# Reading a nanobody interface with a DUF5333 protein

The starting design is a 126-residue nanobody (VHH), modelled against a mostly helical surface of a DUF5333 family protein from an unclassified Shimia.

Target sequence: MKLRFVFAVGLGVVSIGSPALAQSKYDVFVGQYMAAAHVVTNCDEFTVSSAQEAGTIAKTQEGLRRQKVLKSLFYGKTAWLNAQGDSTLSERGVDPKNTKKICRFGRAVVGTDDAIGRFLGKK

Starting design: QVQLQESGGGLVQAGGSLRLSCAASERLSSFEAVGWFRQGPGKEREFAAAILTSDGTTYYADSVKGRFTISRDNDKNTVYLQMNSLKPDDTAVYYCAAIRKNAFMIGTSTEFYDYWGQGTQVTVSS

Structure prediction before any mutation:
Amino acid sequence: MKLRFVFAVGLGVVSIGSPALAQSKYDVFVGQYMAAAHVVTNCDEFTVSSAQEAGTIAKTQEGLRRQKVLKSLFYGKTAWLNAQGDSTLSERGVDPKNTKKICRFGRAVVGTDDAIGRFLGKK
Amino acid sequence: QVQLQESGGGLVQAGGSLRLSCAASERLSSFEAVGWFRQGPGKEREFAAAILTSDGTTYYADSVKGRFTISRDNDKNTVYLQMNSLKPDDTAVYYCAAIRKNAFMIGTSTEFYDYWGQGTQVTVSS
């Protein structure tokens, strides 16, 4: 490791890498939401929470400030938002370019209290 | 079909004020957000302001913050843009735009907005 962030909570070892480490709780939450959005984009069988519903979930389930989450979603660059979602899926072992695996993941977590699955519904 | 109709544009002296209206053909709660974009001469269409329908949260471009105020009247299905301390650089066609209900994409990019008005011209003379 050279000095850089460790992005995943629970990793005790930084592989070849670096830190300014702490993803904010807000960035983590946004990534989880954008991962769910990516599932819906790839899999027609799901629905995803609206941006306003995600803000409510952030407040009620994570104690995050609704306005700060909504600000990130509103002002966030599309490429950055998509990257947060892709990274979140990758950390779960889901290749964000593999539709079959994405849909399988969606089916495994929909209707549960999973950090991504909580944003998904079945059509 | 969803229709958005802007009104209130015109010619105004620098330092003056103008209020734009955007009348929607549906209840505002049928949208996730309603906002204003503007296109100055030779420029691309750019974000000016938006309001979220769920709780009335407002967002502004830095170039208008403190001078423009977006508001709504749900009973009239209308969104307003109060423009104060107008500058010649505010000269543009102003477009009302809305994001469909339950969208997960909100923001300042034109691609997020599903419905557009035809625009109203605002001209600020020096």
């Amino acid at each position: 490791m050279k000095l850089r962030f460790v992005f995943a909570v629970g990793l005790g070892v930084v592989s070849i890498g670096s830190p300014a480490l702490a993803q904010s709780k807000y960035d983590v939450f946004v990534g989880q939401y954008m991962a769910a959005a990516h599932v819906v984009t790839n899999c027609d069988e799901f629905t995803v929470s609206s941006a306003q519903e995600a803000g409510t979930i952030a407040k009620t389930q994570e104690g995050l400030r609704r306005q700060k989450v909504l600000k990130s979603l509103f002002y966030g660059k599309t490429a950055w938002l998509n990257a947060q979602g892709d990274s979140t899926l990758s950390e779960r072992g889901v290749d964000p370019k593999n539709t079959k695996k994405i849909c399988r993941f969606g089916r495994a977590v929909v209707g549960t209290d999973d950090a991504i699955g909580r944003f998904l519904g079945k059509k | 079909q969803v229709q958005l109709q802007e009104s209130g544009g015109g010619l105004v002296q620098a330092g003056g004020s103008l209020r734009l209206s955007c009348a929607a053909s549906e209840r505002l709660s049928s949208f996730e957000a309603v906002g204003w974009f503007r296109q100055g001469p030779g420029k691309e269409r750019e974000f000016a302001a938006a309001i979220l329908t769920s709780d009335g949260t407002t967002y502004y471009a830095d170039s208008v913050k403190g001078r423009f105020t977006i508001s709504r009247d749900n009973d009239k299905n209308t969104v307003y843009l109060q423009m104060n301390s107008l500058k010649p650089d505010d000269t543009a066609v102003y477009y009302c735009a809305a994001i469909r209900k339950n969208a997960f994409m909100i923001g300042t990019s034109t691609e997020f907005y599903d419905y557009w008005g035809q625009g109203t011209q605002v001209t600020v003379s020096s």

All structures and binding effects here come from computation, not experiment. Residues are numbered sequentially along each chain, without an antibody numbering scheme.

The binder's F47, A50, Y59, I106 and T108 gather around target F74. In CDR2, S54, D55 and T57 make polar contacts with a patch formed by target Q52, R66 and Q67, while E32 of CDR1 hydrogen-bonds to the backbone of target Q52. In CDR3, A103 pairs backbone to backbone with target A51, F104 rests on target A37 and V48, and M105 meets target M34.

Every substitution is in the binder. Each variant is built on and compared with the reference, the best design so far.

## 1. L52V/Y59L

Q: What happens when two CDR2 side chains shrink?

A: L52V/Y59L is predicted to bind much more weakly. In the reference, L52 grazes target L70, and Y59 lies against target F74 and Y75. The variant has no reliable modelled pose. Lost packing is a plausible cause, but neither substitution can be singled out.

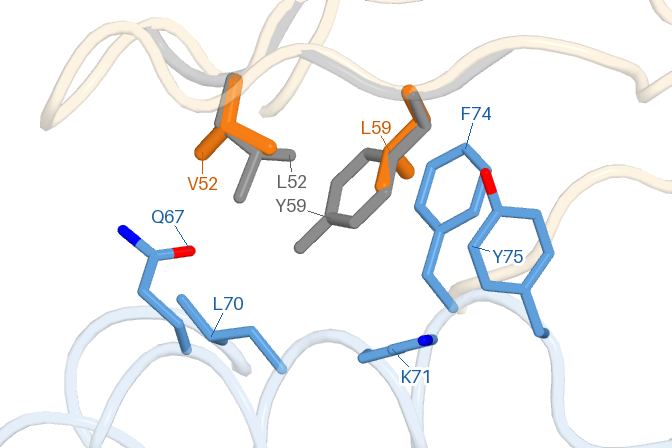
L52V/Y59L is overlaid on the reference pose, with old side chains gray, new ones orange, and target residues, including L70, F74 and Y75, blue. Dashes in these pictures mark polar contacts in a single prediction; the text follows the consensus of the predictions, so the two can differ.

## 2. I106F

Q: How does an aromatic ring fare at CDR3 position 106?

A: Predicted affinity falls with I106F. Isoleucine nestles against target A51, L73 and F74, whereas phenylalanine trades L73 for L70. The hydrogen bonds from binder T57 to target Q67 and from binder A103 to target A51 also disappear, suggesting that the new shape shifts the loops.

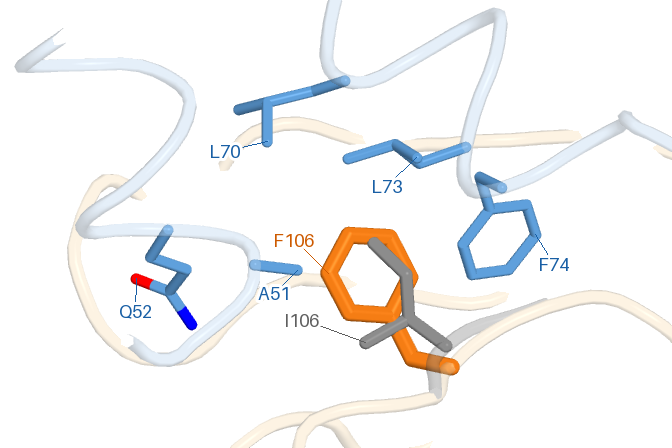
I106F is shown with target A51, L70, L73 and F74.

## 3. I106F/G107T

Q: What if that ring comes with a threonine next door?

A: I106F/G107T is expected to reduce affinity sharply. Binder G107 normally just brushes target F74, beside the packing made by I106, and the variant cannot be placed with confidence. Since I106F alone costs less, the threonine probably adds to the damage.

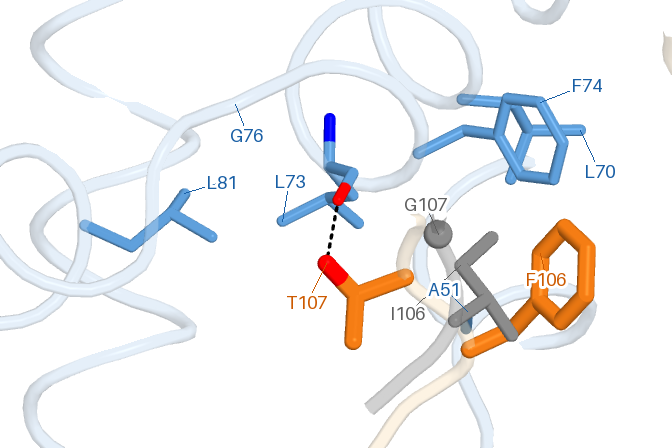
I106F/G107T appears beside target A51, L73 and F74.

## 4. E32R/S54G

Q: What follows from reversing a CDR1 charge and removing a CDR2 hydroxyl?

A: E32R/S54G is predicted to bind far worse. It replaces E32, which bonds to the backbone of target Q52, and S54, which bonds to target Q52 and R66. No dependable pose emerges. Disruption of this polar network is a likely reason, though each substitution's share is unknown.

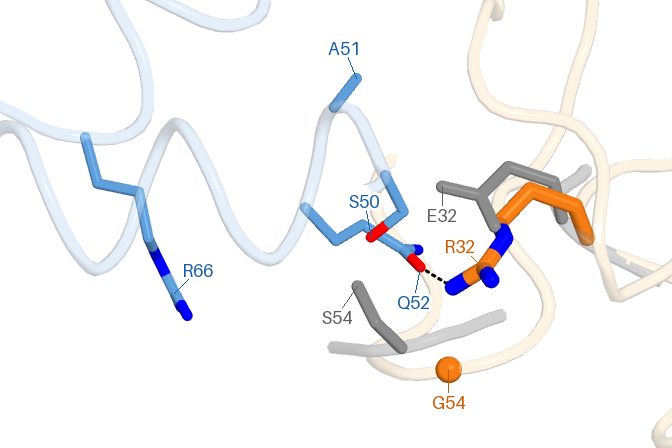
E32R/S54G is drawn with target S50, A51, Q52 and R66.

## 5. G107R

Q: How does a long, charged side chain do at CDR3 position 107?

A: With G107R, predicted affinity falls steeply. Glycine makes only glancing contact with target F74, yet arginine leaves the pose uncertain. The loop may need glycine's small size or its unusual backbone freedom.

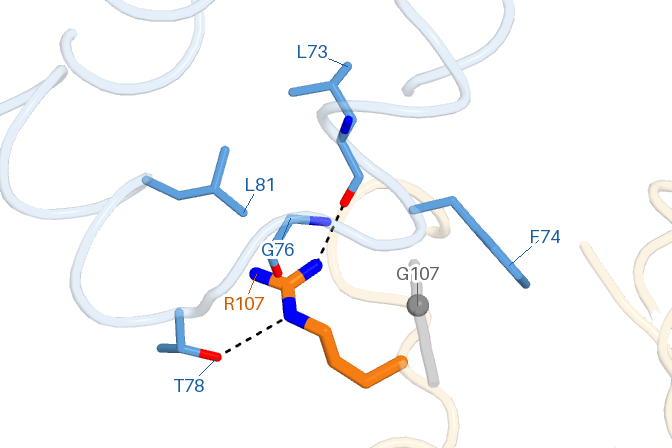
G107R is shown near target L73, F74, T78 and L81.

## 6. Y59I

Q: What does a branched aliphatic side chain do at CDR2 position 59?

A: Y59I is predicted to bind more weakly. Isoleucine keeps tyrosine's contacts with target F74 and Y75 and adds K71, while binder L52 settles against target L70 and F74. These added contacts do not explain the loss. Perhaps a flat ring fits this surface better.

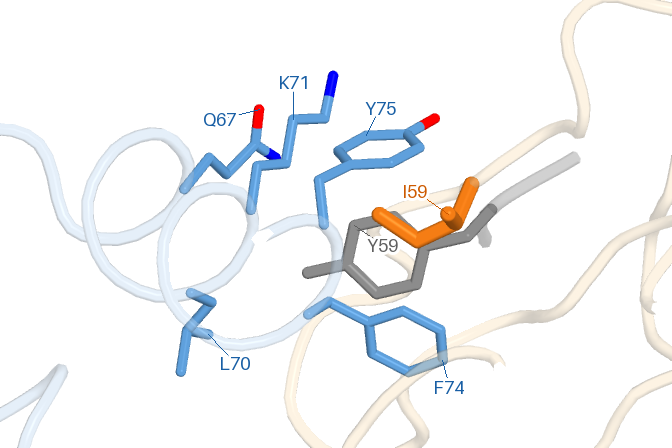
Y59I appears with target K71, F74 and Y75.

## 7. I106L

Q: Does it matter where side chain 106 branches?

A: I106L is expected to reduce affinity. Leucine still touches target A51 and F74 but loses L73, just as phenylalanine does. All three residues are hydrophobic, so isoleucine's particular shape seems to count.

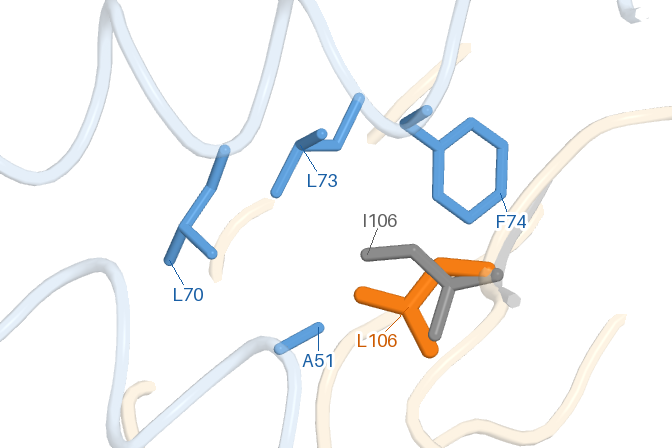
I106L is drawn among target A51, L70, L73 and F74.

## 8. G107L

Q: What about an uncharged, hydrophobic residue at position 107?

A: G107L is predicted to bind much worse. Glycine's light touch on target F74 gives way to a complex with no trustworthy pose. Leucine and arginine fare alike, which points to bulk or backbone geometry more than charge.

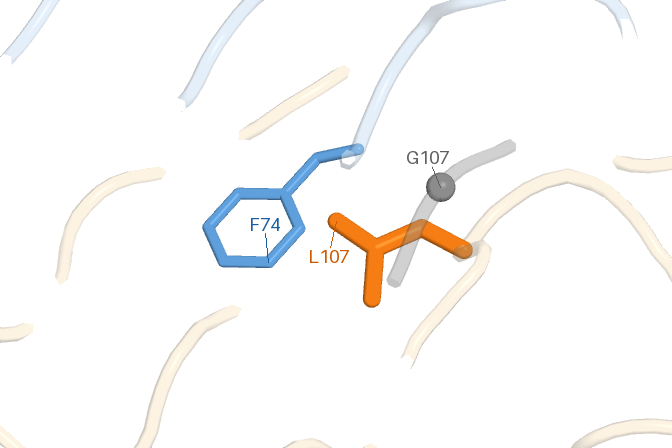
G107L is shown beside target F74.

## 9. T57Q

Q: What comes of a longer polar side chain at CDR2 position 57?

A: T57Q is predicted to bind more tightly, and it becomes the reference. Threonine both rests on target Q67 and hydrogen-bonds to it, while glutamine keeps only the packing here. The contacts do not account for the gain.

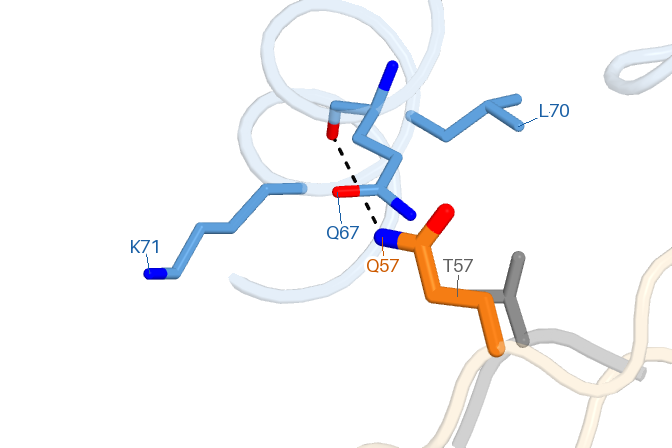
T57Q appears with target Q67, L70 and K71.

## 10. Q57S

Q: And if that glutamine becomes serine?

A: Q57S leaves predicted affinity about the same, so Q57 stays. Serine scarcely reaches target Q67, against which glutamine packs. That packing is therefore unlikely to be the source of glutamine's advantage over threonine.

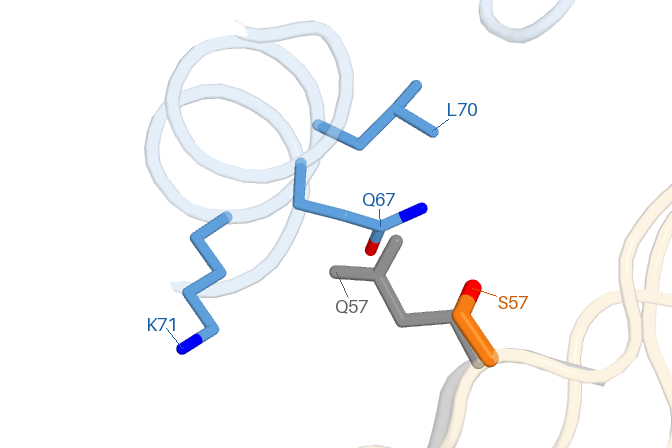
Q57S is drawn with target Q67, L70 and K71.

## 11. G107K/T108I

Q: How do lysine and isoleucine fare side by side in CDR3?

A: Predicted affinity falls greatly with G107K/T108I. In the reference, T108 leans on target F74 and G107 skims it, but the variant finds no convincing pose. Losing glycine could be enough, as the single substitutions suggest, so the effect of T108I remains open.

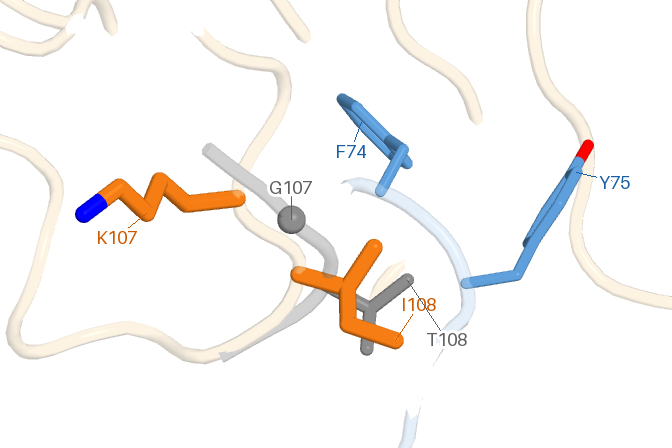
G107K/T108I is overlaid on the reference pose beside target F74 and Y75.

## 12. D55T

Q: What happens when CDR2 position 55 becomes neutral?

A: D55T is predicted to bind about as well as the reference, which keeps D55. The salt bridge to target R66 is replaced by hydrogen bonds to target Q52. Binder L52 gains packing on target Q52 and F74, while binder S54 loses a hydrogen bond to that glutamine. These changes may roughly cancel.

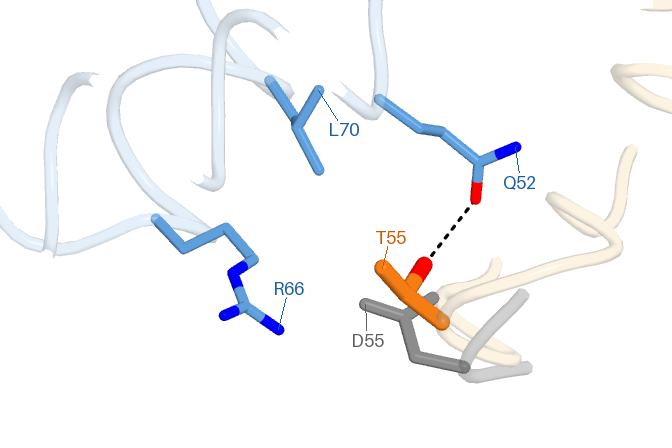
D55T is shown with target Q52, R66 and L70.

## 13. N102D/F104T

Q: What if CDR3 takes an acid at 102 and a threonine at 104?

A: N102D/F104T is expected to reduce affinity greatly. N102 lightly touches target S50, whereas aspartate has no lasting partner. T104 keeps the reference's backbone hydrogen bond to target Y33 and its packing on target V48, but loses target A37. The backbone bond between binder A103 and target A51 also goes. The loop may be less well seated, through either substitution or both.

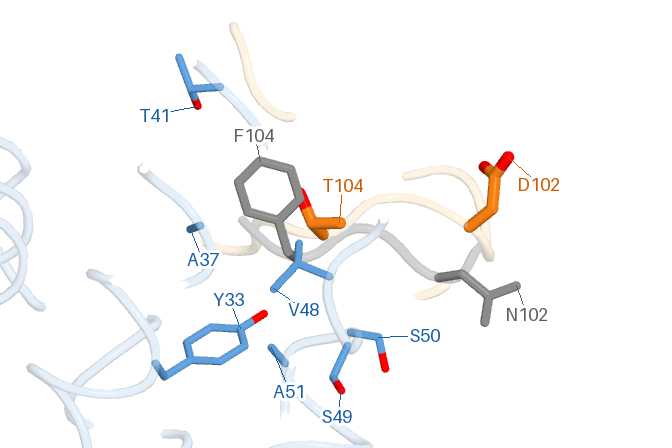
N102D/F104T appears near target Y33, A37, V48, S50 and A51.

## 14. F104H

Q: How does a polar ring do at position 104?

A: Predicted affinity holds roughly steady with F104H, and F104 is retained. Histidine preserves the contacts with target Y33 and V48 and gives up A37. Losing that contact alone therefore seems insufficient to explain the previous variant.

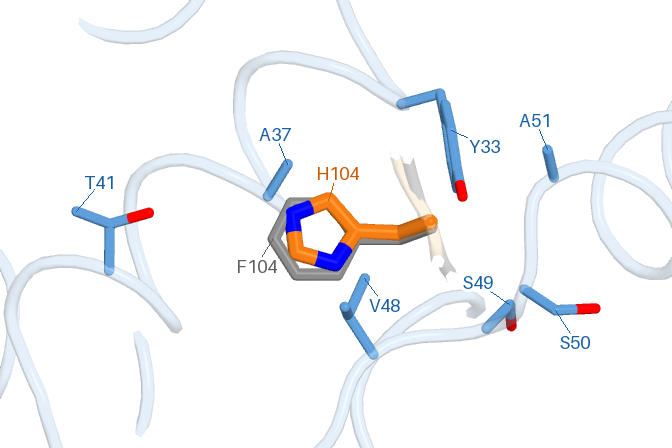
F104H is drawn with target Y33, A37 and V48.

## 15. F112E

Q: What does a negative charge do at CDR3 position 112?

A: F112E is predicted to bind far more weakly. Phenylalanine only grazes target T78, and glutamate makes no persistent contact. However, binder I106 loses its packing on target L73, so the substitution may act indirectly through the loop's shape.

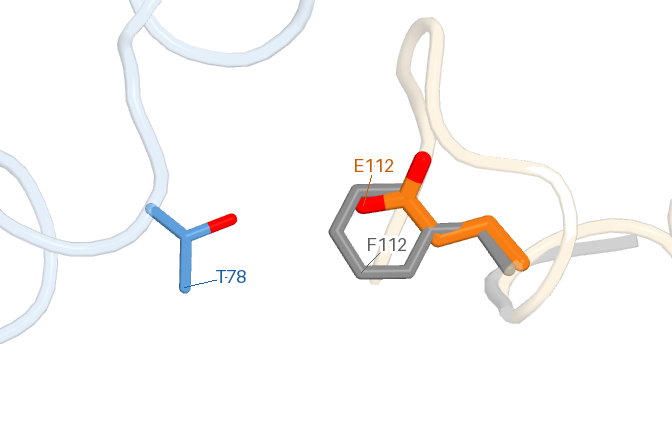
F112E is shown with target T78.

## 16. Y59F

Q: What changes when the ring at position 59 has no hydroxyl?

A: Predicted affinity rises with Y59F, which joins T57Q in the reference. Tyrosine at this stage contacts target K71, F74 and Y75, and phenylalanine adds target L70. Taken with Y59I, this suggests that the largely nonpolar patch favors an aromatic ring and has no need of the hydroxyl.

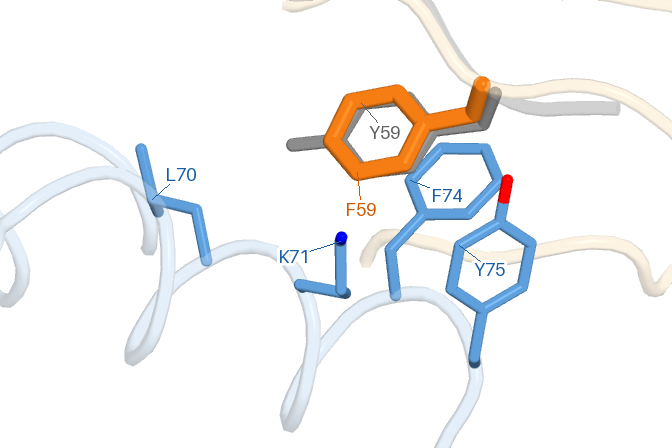
Y59F appears among target L70, K71, F74 and Y75.

## 17. S54T/F112R

Q: How does threonine at 54 combine with a positive charge at 112?

A: S54T/F112R is predicted to bind better, and both substitutions are kept. T54 retains serine's hydrogen bonds to target Q52 but loses the one to target R66. New hydrogen bonds link binder E32 to the backbone of target A51, and the backbone of binder T53 to target Q52. R112 gives up the faint contact with target T78 and finds no stable partner. A better-organized polar network could explain the gain, but neither substitution is tested alone.

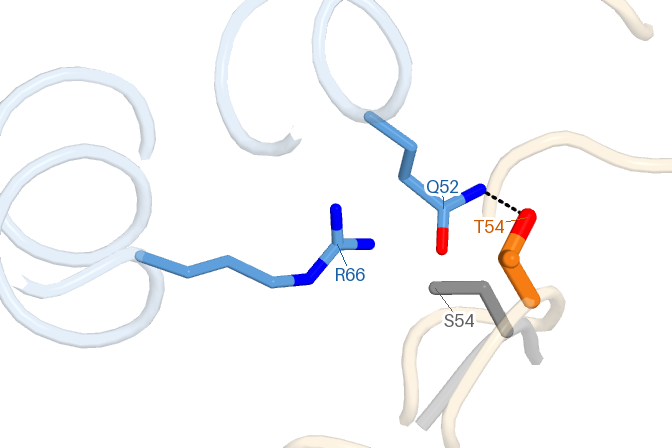
S54T is drawn with target Q52 and R66.

## The resulting design

The best design carries S54T/T57Q/Y59F/F112R. It is predicted to bind much more tightly than the start, and its interface is modelled with confidence.

Final sequence: QVQLQESGGGLVQAGGSLRLSCAASERLSSFEAVGWFRQGPGKEREFAAAILTTDGQTFYADSVKGRFTISRDNDKNTVYLQMNSLKPDDTAVYYCAAIRKNAFMIGTSTERYDYWGQGTQVTVSS

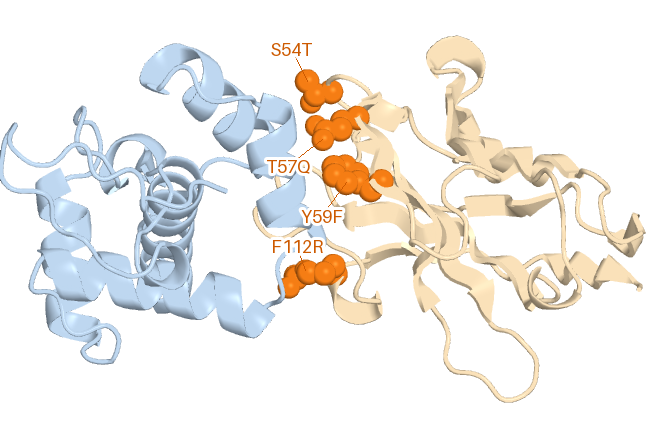
The whole complex shows the target in pale blue and the binder in pale orange, with the side chains that differ from the start as orange spheres.

## What this target wants

The predictions favor closely fitted, mostly hydrophobic packing around target F74, supplied by binder F47, A50, F59, I106 and T108. Of the residues tried, phenylalanine does best at 59 and isoleucine at 106, with glycine beside it at 107.

Around target Q52, they favor hydrogen-bonding partners, here binder E32, T54 and the backbone of T53. Other binder positions allow some choice: aspartate or threonine at 55, glutamine or serine at 57, and phenylalanine or histidine at 104, against target V48.

The predictions argue against replacing binder G107, reshaping I106, using an aliphatic residue at 59 or placing glutamate at 112, and against the pairs E32R/S54G and N102D/F104T. Binder positions 107 and 112 call for particular care, because they hardly touch the target and can still shift predicted affinity greatly.